Side-chain swaps in a nanobody against a DUF1330 domain-containing protein

The target is a DUF1330 domain-containing protein from Pseudomonadota: MPAAYMIVQIKITREEGWPEYRQKVAELFARHGGRHLVRGGPVEVLEGSYDGRRLVIFEFPSMDVIRSVWDSPDYAEVKKLREGAGELDVWAVPGV

The starting nanobody, numbered sequentially along its chain, is: EVQLVESGGGVVQPGGSLRLSCAASGFTDNNYASYWYRQAAGIERELIAAILPSGSTYYVDSVKGRFTISRDNSENTMYLQMNSLRAEDTGLYYCARIDPLPGYGPSGFKMIWGQGTLVTVSS

Backbone model:
């Protein structure tokens, strides 16, 4: 099965809770084989425009694994730490 | 060195039950998720259930309410209790487990697979 990628774009609107969220989500995702490939580093625009949001990319073993962690009670609990504190888009895509 | 071995597969009638076991050996770290997958003939393996070290579980819709994933306190054996079996549950059942890659610390991983155990649901 091909690896899969969780792509996250984040605008933080309230800072409280985010350091704890980042720690706990990284720990949880690692227990599902998730690893950071991109962790909010600077974006260089080569063509087009970029909206300035922080970009995070995780690699996971498969799309199924991403679904299992995203829908888990463990993630539902961790997600509360950022509830109402940011504007996010979160996408999952399969690799090749 | 690390190994997963499934057992408990067999032939059952529709509506019947089976309990699959997954024995683990050689793992030095039990802090990662474990999974059951199944593979019907001519189809790619599909994830059906997951369990975290915390005991939290996940199920795909097609098995919710019928299958239960669990593990013992030692975390050396994982189970799948399958109830209300249907013909479409026929397939090869694999356990799988995350194992960190040596030398990469928490940022690397690989999926360890068992050999599979066959479940046939037929009248």
């Amino acid at each position: 099965m091909p690896a899969a990628y969780m792509i996250v774009q984040i605008k933080i609107t309230r800072e409280e809770g985010w350091p704890e969220y980042r720690q706990k989500v990284a720990e949880l995702f690692a227990r599902h084989g998730g690893r950071h490939l991109v962790r909010g580093g600077p974006v260089e625009v080569l063509e087009g425009s970029y909206d300035g949001r922080r970009l995070v990319i995780f690699e996971f073993p498969s799309m199924d694994v991403i679904r299992s962690v995203w829908d888990s009670p463990d993630y539902a609990e961790v997600k509360k730490l950022r509830e109402g504190a940011g504007e996010l888009d979160v996408w999952a895509v399969p690799g090749v | 060195e690390v190994q997963l071995v499934e057992s408990g597969g067999g032939v059952v009638q529709p509506g019947g039950s089976l309990r699959l076991s997954c024995a683990a050996s050689g793992f030095t770290d039990n802090n990662y998720a474990s999974y059951w997958y199944r593979q019907a003939a001519g189809i790619e393996r599909e994830l059906i259930a997951a369990i975290l070290p915390s005991g939290s579980t996940y199920y795909v819709d097609s098995v919710k309410g019928r299958f239960t994933i669990s593990r013992d306190n030692s975390e050396n054996t994982m189970y799948l209790q399958m109830n209300s079996l249907r013909a479409e549950d026929t397939g090869l059942y694999y356990c799988a487990r995350i194992d960190p890659l040596p030398g990469y610390g928490p940022s690397g991983f690989k999926m360890i697979w068992g050999q599979g155990t066959l479940v046939t649901v037929s009248s």

All structures and binding outcomes here are computed predictions, with no experiment behind them.

The first variant pairs Y32→D in the nanobody's CDR1 with S107→Y in CDR3, and it is predicted to bind worse than the start. Y32 originally rests against target A30 and R31, while S107 grazes target R35. The variant has no reliable placement on the target, and neither swap can be blamed individually.

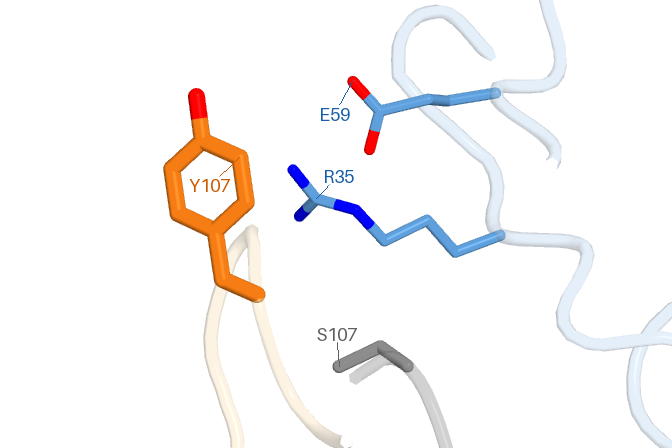
S107→Y overlaid on the earlier pose near target R35 and E59, with the old side chain gray, the new one orange and target residues blue. In every panel, a dashed line is a polar contact in that particular model; only those that persist from model to model count as bonds in the text.

F109→W in CDR3 leaves predicted binding about the same. Tryptophan keeps the phenylalanine's packing on target G33 and P61, reaches target F60 and hydrogen-bonds to the G33 backbone. The extra contacts bring no evident benefit, so the start remains the baseline.

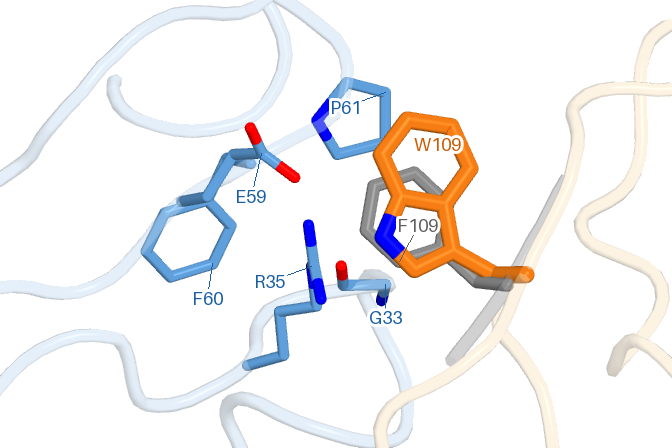
F109→W beside target G33, F60 and P61.

With Y32→W, the nanobody is predicted to bind worse. Tyrosine lies against target A30 and R31, whereas the tryptophan version cannot be docked with confidence. Being aromatic is apparently not enough here, and the double ring may be too bulky.

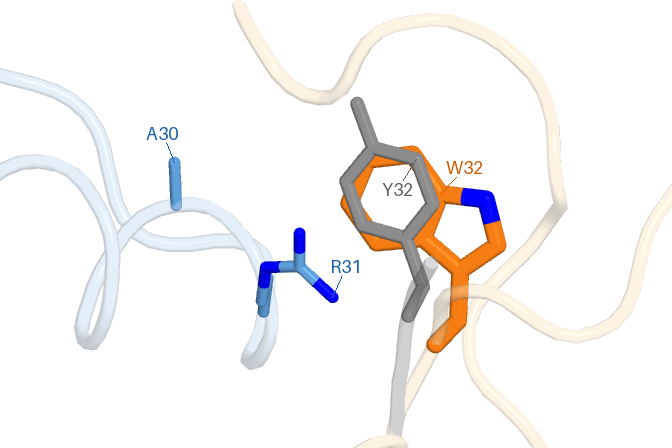
Y32→W beside target A30 and R31.

L52→N in CDR2 is predicted to bind better and becomes the baseline. Leucine packs against target H32 and D74, while asparagine instead hydrogen-bonds to D74, although binder S56 loses its bond to that side chain. A small polar group probably suits this polar patch better than a hydrocarbon does.

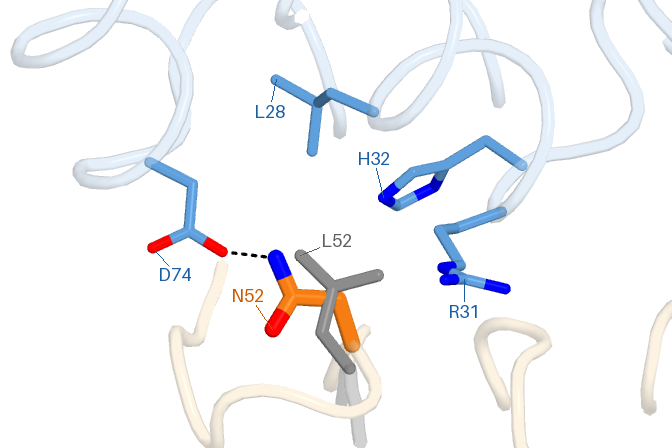
L52→N among target L28, R31, H32 and D74.

G108→W in CDR3 makes no real difference to predicted binding. Glycine has no lasting contact, whereas tryptophan lies against target R35, and binder S56 regains its bond to the target D74 side chain. There seems to be room for a large ring, but the baseline stays as it is.

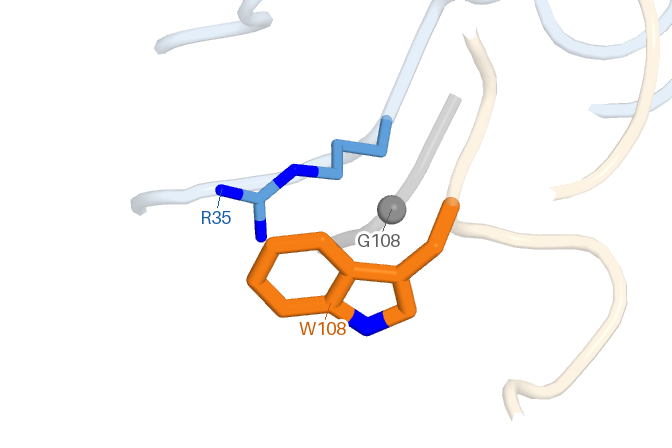
G108→W beside target R35.

After S56→R in CDR2, predicted binding is far worse. Serine sits against target D74 and hydrogen-bonds to its backbone, and with arginine no dependable complex emerges. A positive charge near an aspartate looks attractive, but this close approach probably needs a short side chain.

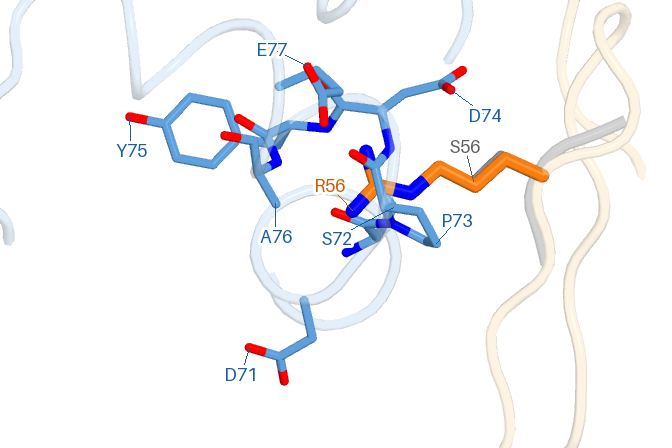
S56→R overlaid on the earlier pose, with target residues D71 through E77.

Y35→A in CDR1 is also predicted to bind far worse. The tyrosine hydrogen-bonds to target H32 and packs against target V65. Alanine has neither the hydroxyl nor the reach, which may explain why the nanobody's placement becomes uncertain.

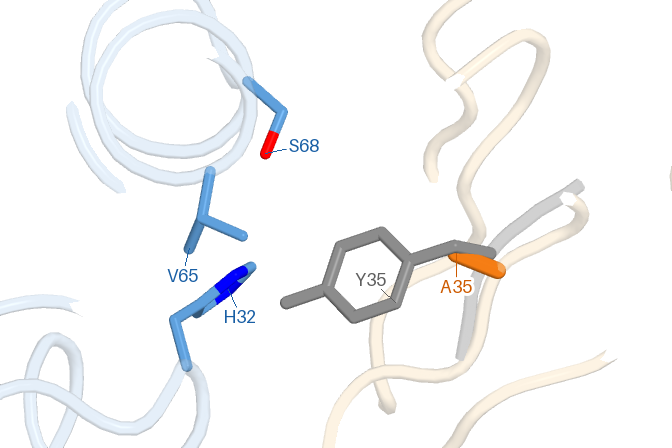
Y35→A near target H32, V65 and S68.

Combining G108→W with F109→T gives better predicted binding, and both swaps enter the baseline. W108 lies on target R35, while T109 only brushes target G33, where phenylalanine had packed. Binder N52 gains packing and a hydrogen bond with target H32, and binder S56 bonds to the target D74 side chain again. Since G108→W alone was neutral, the smaller residue at 109 seems to matter, though it may need the tryptophan beside it.

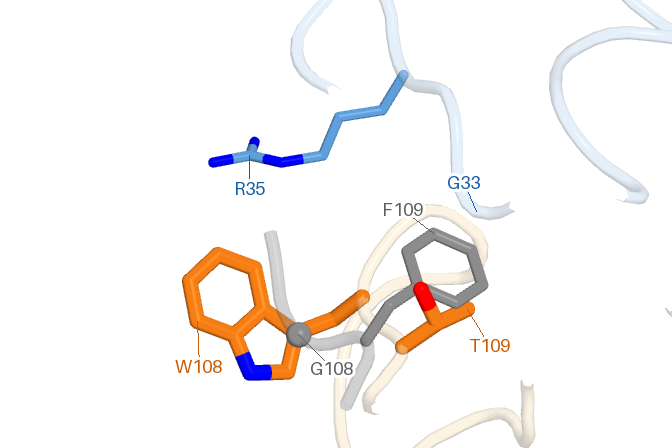
G108→W and F109→T with target G33 and R35.

The variant carrying I98→P in CDR3 is predicted to bind far worse. Isoleucine covers target H32 and G33, and the proline version finds no convincing binding position. Lost packing could be responsible, as could proline's constraint on the backbone at the base of the loop.

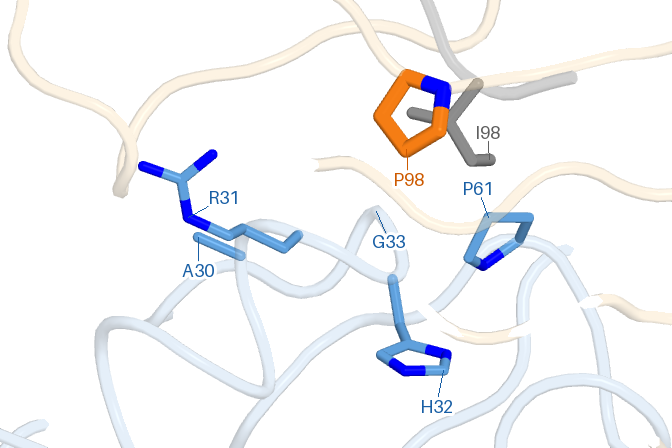
I98→P near target R31, H32, G33 and P61.

S107→G is predicted to bind better and is carried forward. Serine packs against target R35, which glycine hardly reaches, and binder N52 loses its contacts with target H32. The contacts do not explain the gain, though a more flexible backbone next to W108 is one possibility.

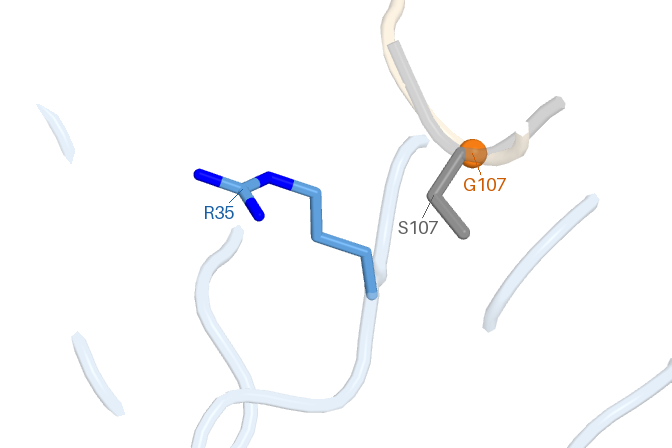
S107→G beside target R35.

Two CDR1 swaps together, N31→D and A33→V, make predicted binding worse. Binder position 31 only skims target R31 either way, so the new acid forms no salt bridge. Valine keeps alanine's backbone hydrogen bond to target R31 and its packing on target H32, and adds packing on R31. Elsewhere, binder M111 picks up target P61 while binder Y58 loses target R67. Nothing here singles out either swap as the cause.

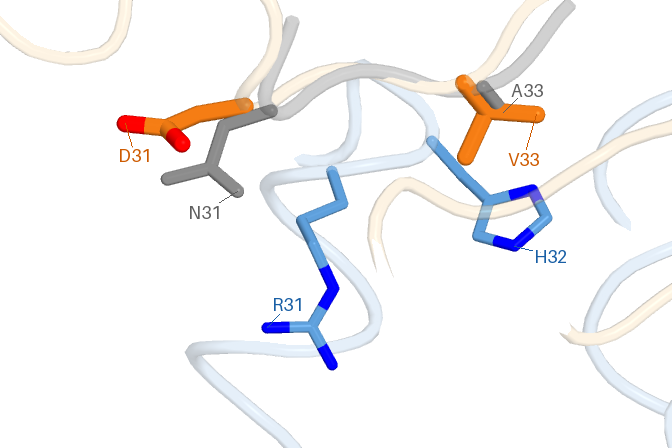
N31→D and A33→V with target R31 and H32.

For S56→H, the prediction is far worse binding. Histidine packs against target P73 and D74 and still bonds to the D74 side chain, but serine's hydrogen bond to the D74 backbone is gone. Taken with the arginine result, this suggests that a small hydroxyl close to the target backbone is what counts.

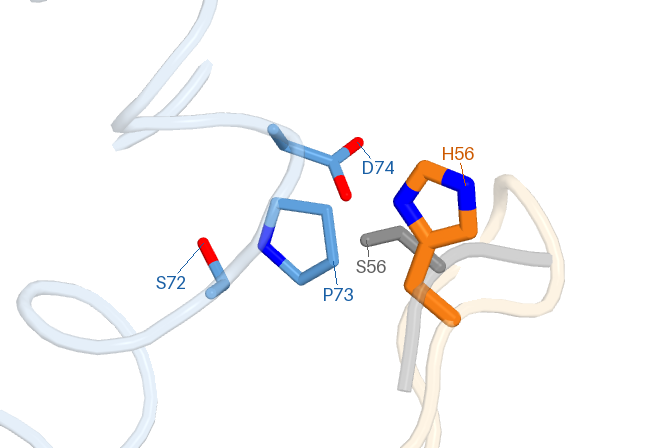
S56→H beside target S72, P73 and D74.

N52→Y is predicted to bind far worse than the baseline. Asparagine hydrogen-bonds to target D74, while tyrosine leaves the complex without a trustworthy arrangement. Tyrosine can hydrogen-bond too, so its size is the likelier problem.

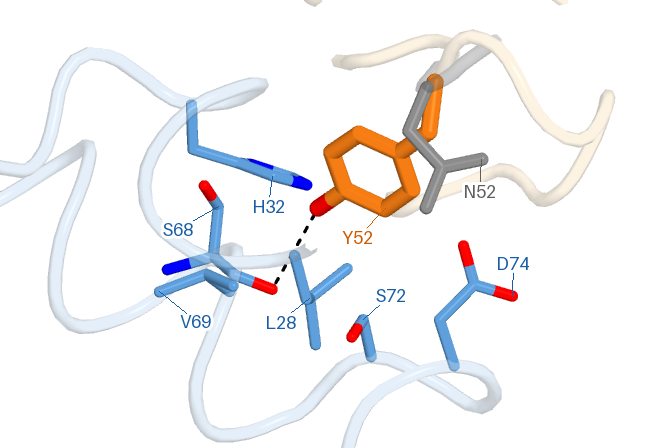
N52→Y among target L28, H32, S68 and D74.

Pairing N31→R with Y35→F leads to far worse predicted binding. Binder N31 has only a glancing contact with target R31, whereas Y35 bonds to target H32 and leans on V65. The variant has no settled pose. Losing the hydroxyl is a plausible cause, but so is placing an arginine near the target's own, and the pair cannot separate them.

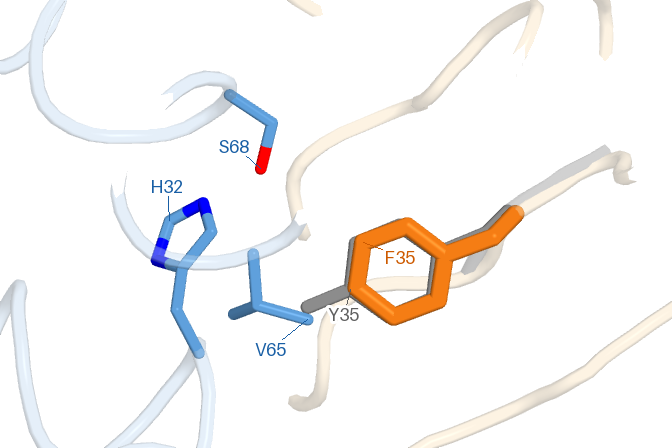
Y35→F near target H32, V65 and S68.

Y35→P likewise is predicted to bind far worse, and its position on the target is unresolved. Proline cannot reproduce the tyrosine's contacts with target H32 and V65, and it may also distort the nanobody's backbone. As with alanine, the missing phenol ring is a likely cause.

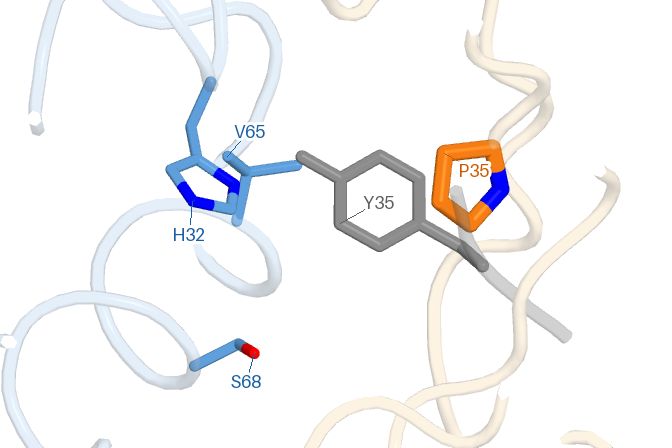
Y35→P near target H32, V65 and S68.

With N52→D, predicted binding is better, making this the new baseline. Asparagine's hydrogen bond to target D74 gives way to a salt bridge with target R31 and a hydrogen bond to target H32. Binder N31 also settles against target R31, and framework L47 against target V65. The aspartate sits close to the like charge of D74, but its new partners apparently outweigh that repulsion.

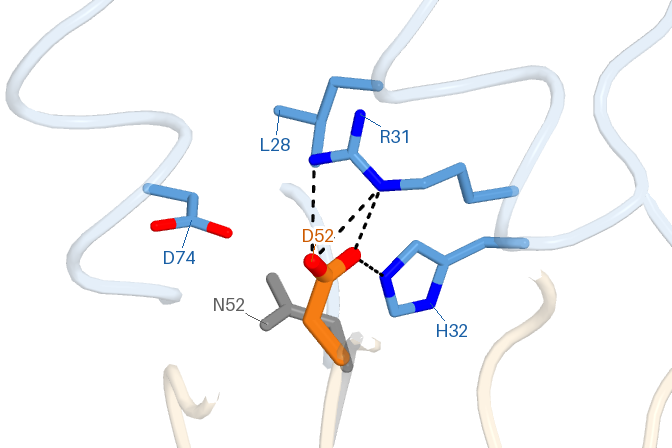
N52→D among target L28, R31, H32 and D74.

Y32→H is predicted to bind about as well as the baseline and is not kept. Histidine rests on target R31 as tyrosine does, while binder T109 gains packing on target G33 and binder Y58 loses target R67. A single flat ring of either kind seems sufficient.

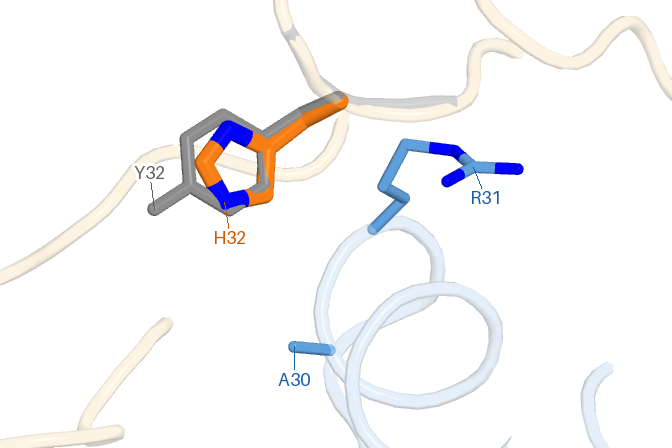
Y32→H beside target A30 and R31.

At the same position, Y32→E is predicted to bind far worse. The ring that lay against target R31 is removed, and no credible binding mode remains. Glutamate could in principle pair with that arginine, but this spot appears to favor a modest ring over an opposite charge.

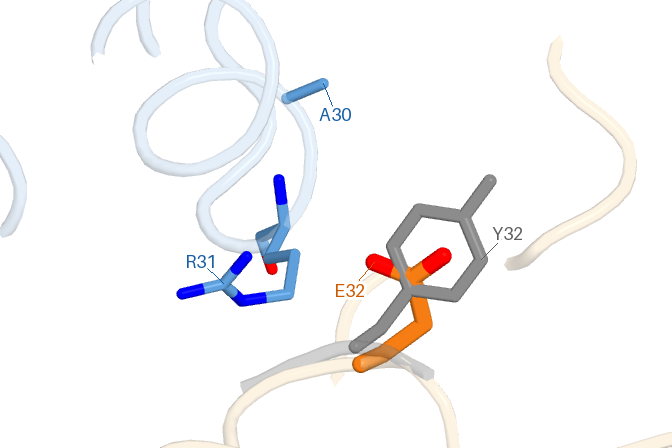
Y32→E overlaid on the earlier pose, with target A30 and R31.

P53→W in CDR2 makes predicted binding far worse. Both residues pack against target R31, but with tryptophan, binder D52 loses its hydrogen bond to target H32, binder N31 leaves target R31, and binder L47 leaves target V65. The compact, rigid proline probably holds the loop in a shape that supports those contacts.

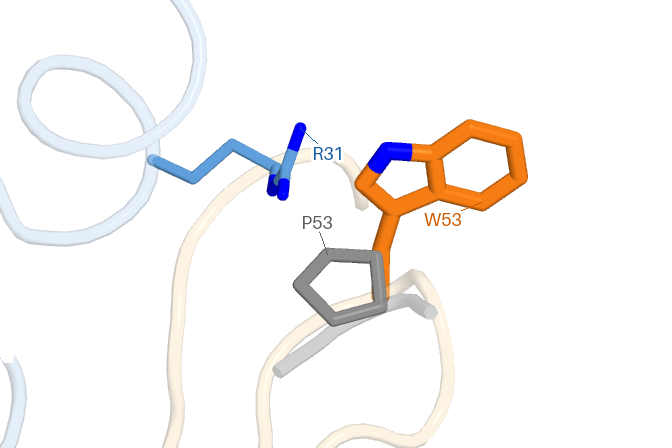
P53→W beside target R31.

The best design overall carries L52→D, S107→G, G108→W and F109→T. It is predicted to bind far better than the start, with a confidently modelled interface. Its sequence is: EVQLVESGGGVVQPGGSLRLSCAASGFTDNNYASYWYRQAAGIERELIAAIDPSGSTYYVDSVKGRFTISRDNSENTMYLQMNSLRAEDTGLYYCARIDPLPGYGPGWTKMIWGQGTLVTVSS

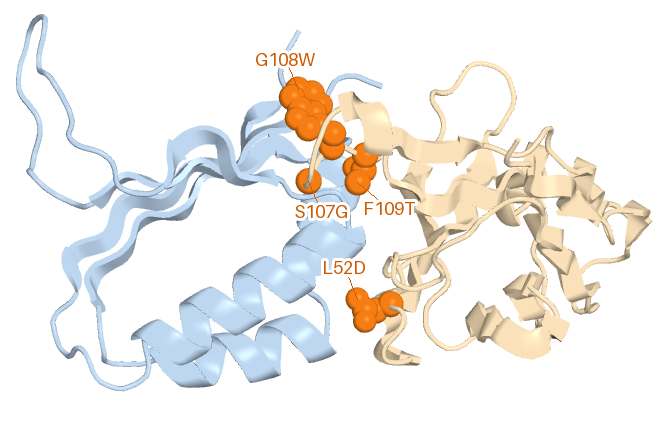
The whole final complex, with the target pale blue, the nanobody pale orange and the side chains that differ from the start as orange spheres.

The predictions favor a binder built around target R31, H32 and D74. In CDR2, that means a short polar residue at 52, best of all an aspartate that engages R31 and H32, followed by proline at 53 and serines at 54 and 56 that hydrogen-bond to D74. In CDR1, they favor a single ring at 32 against target R31, a backbone hydrogen bond from A33 to that same arginine, and tyrosine at 35 reaching target H32 and V65.

In CDR3, the favored arrangement has isoleucine at 98 over target H32 and G33, with glycine at 107 and threonine at 109 flanking a tryptophan on target R35. Binder Y37, L47, Y58, M111 and W113 complete the interface, but they are never varied, so their preferences are unknown.

The predictions argue against bulky residues at binder positions 52, 53 and 56, glutamate or tryptophan at 32, proline at 98, and giving up the tyrosine at 35. Extra contacts or a nearby opposite charge do not reliably improve predicted binding to this target, so check first that a side chain fits and that its neighbours keep their hold.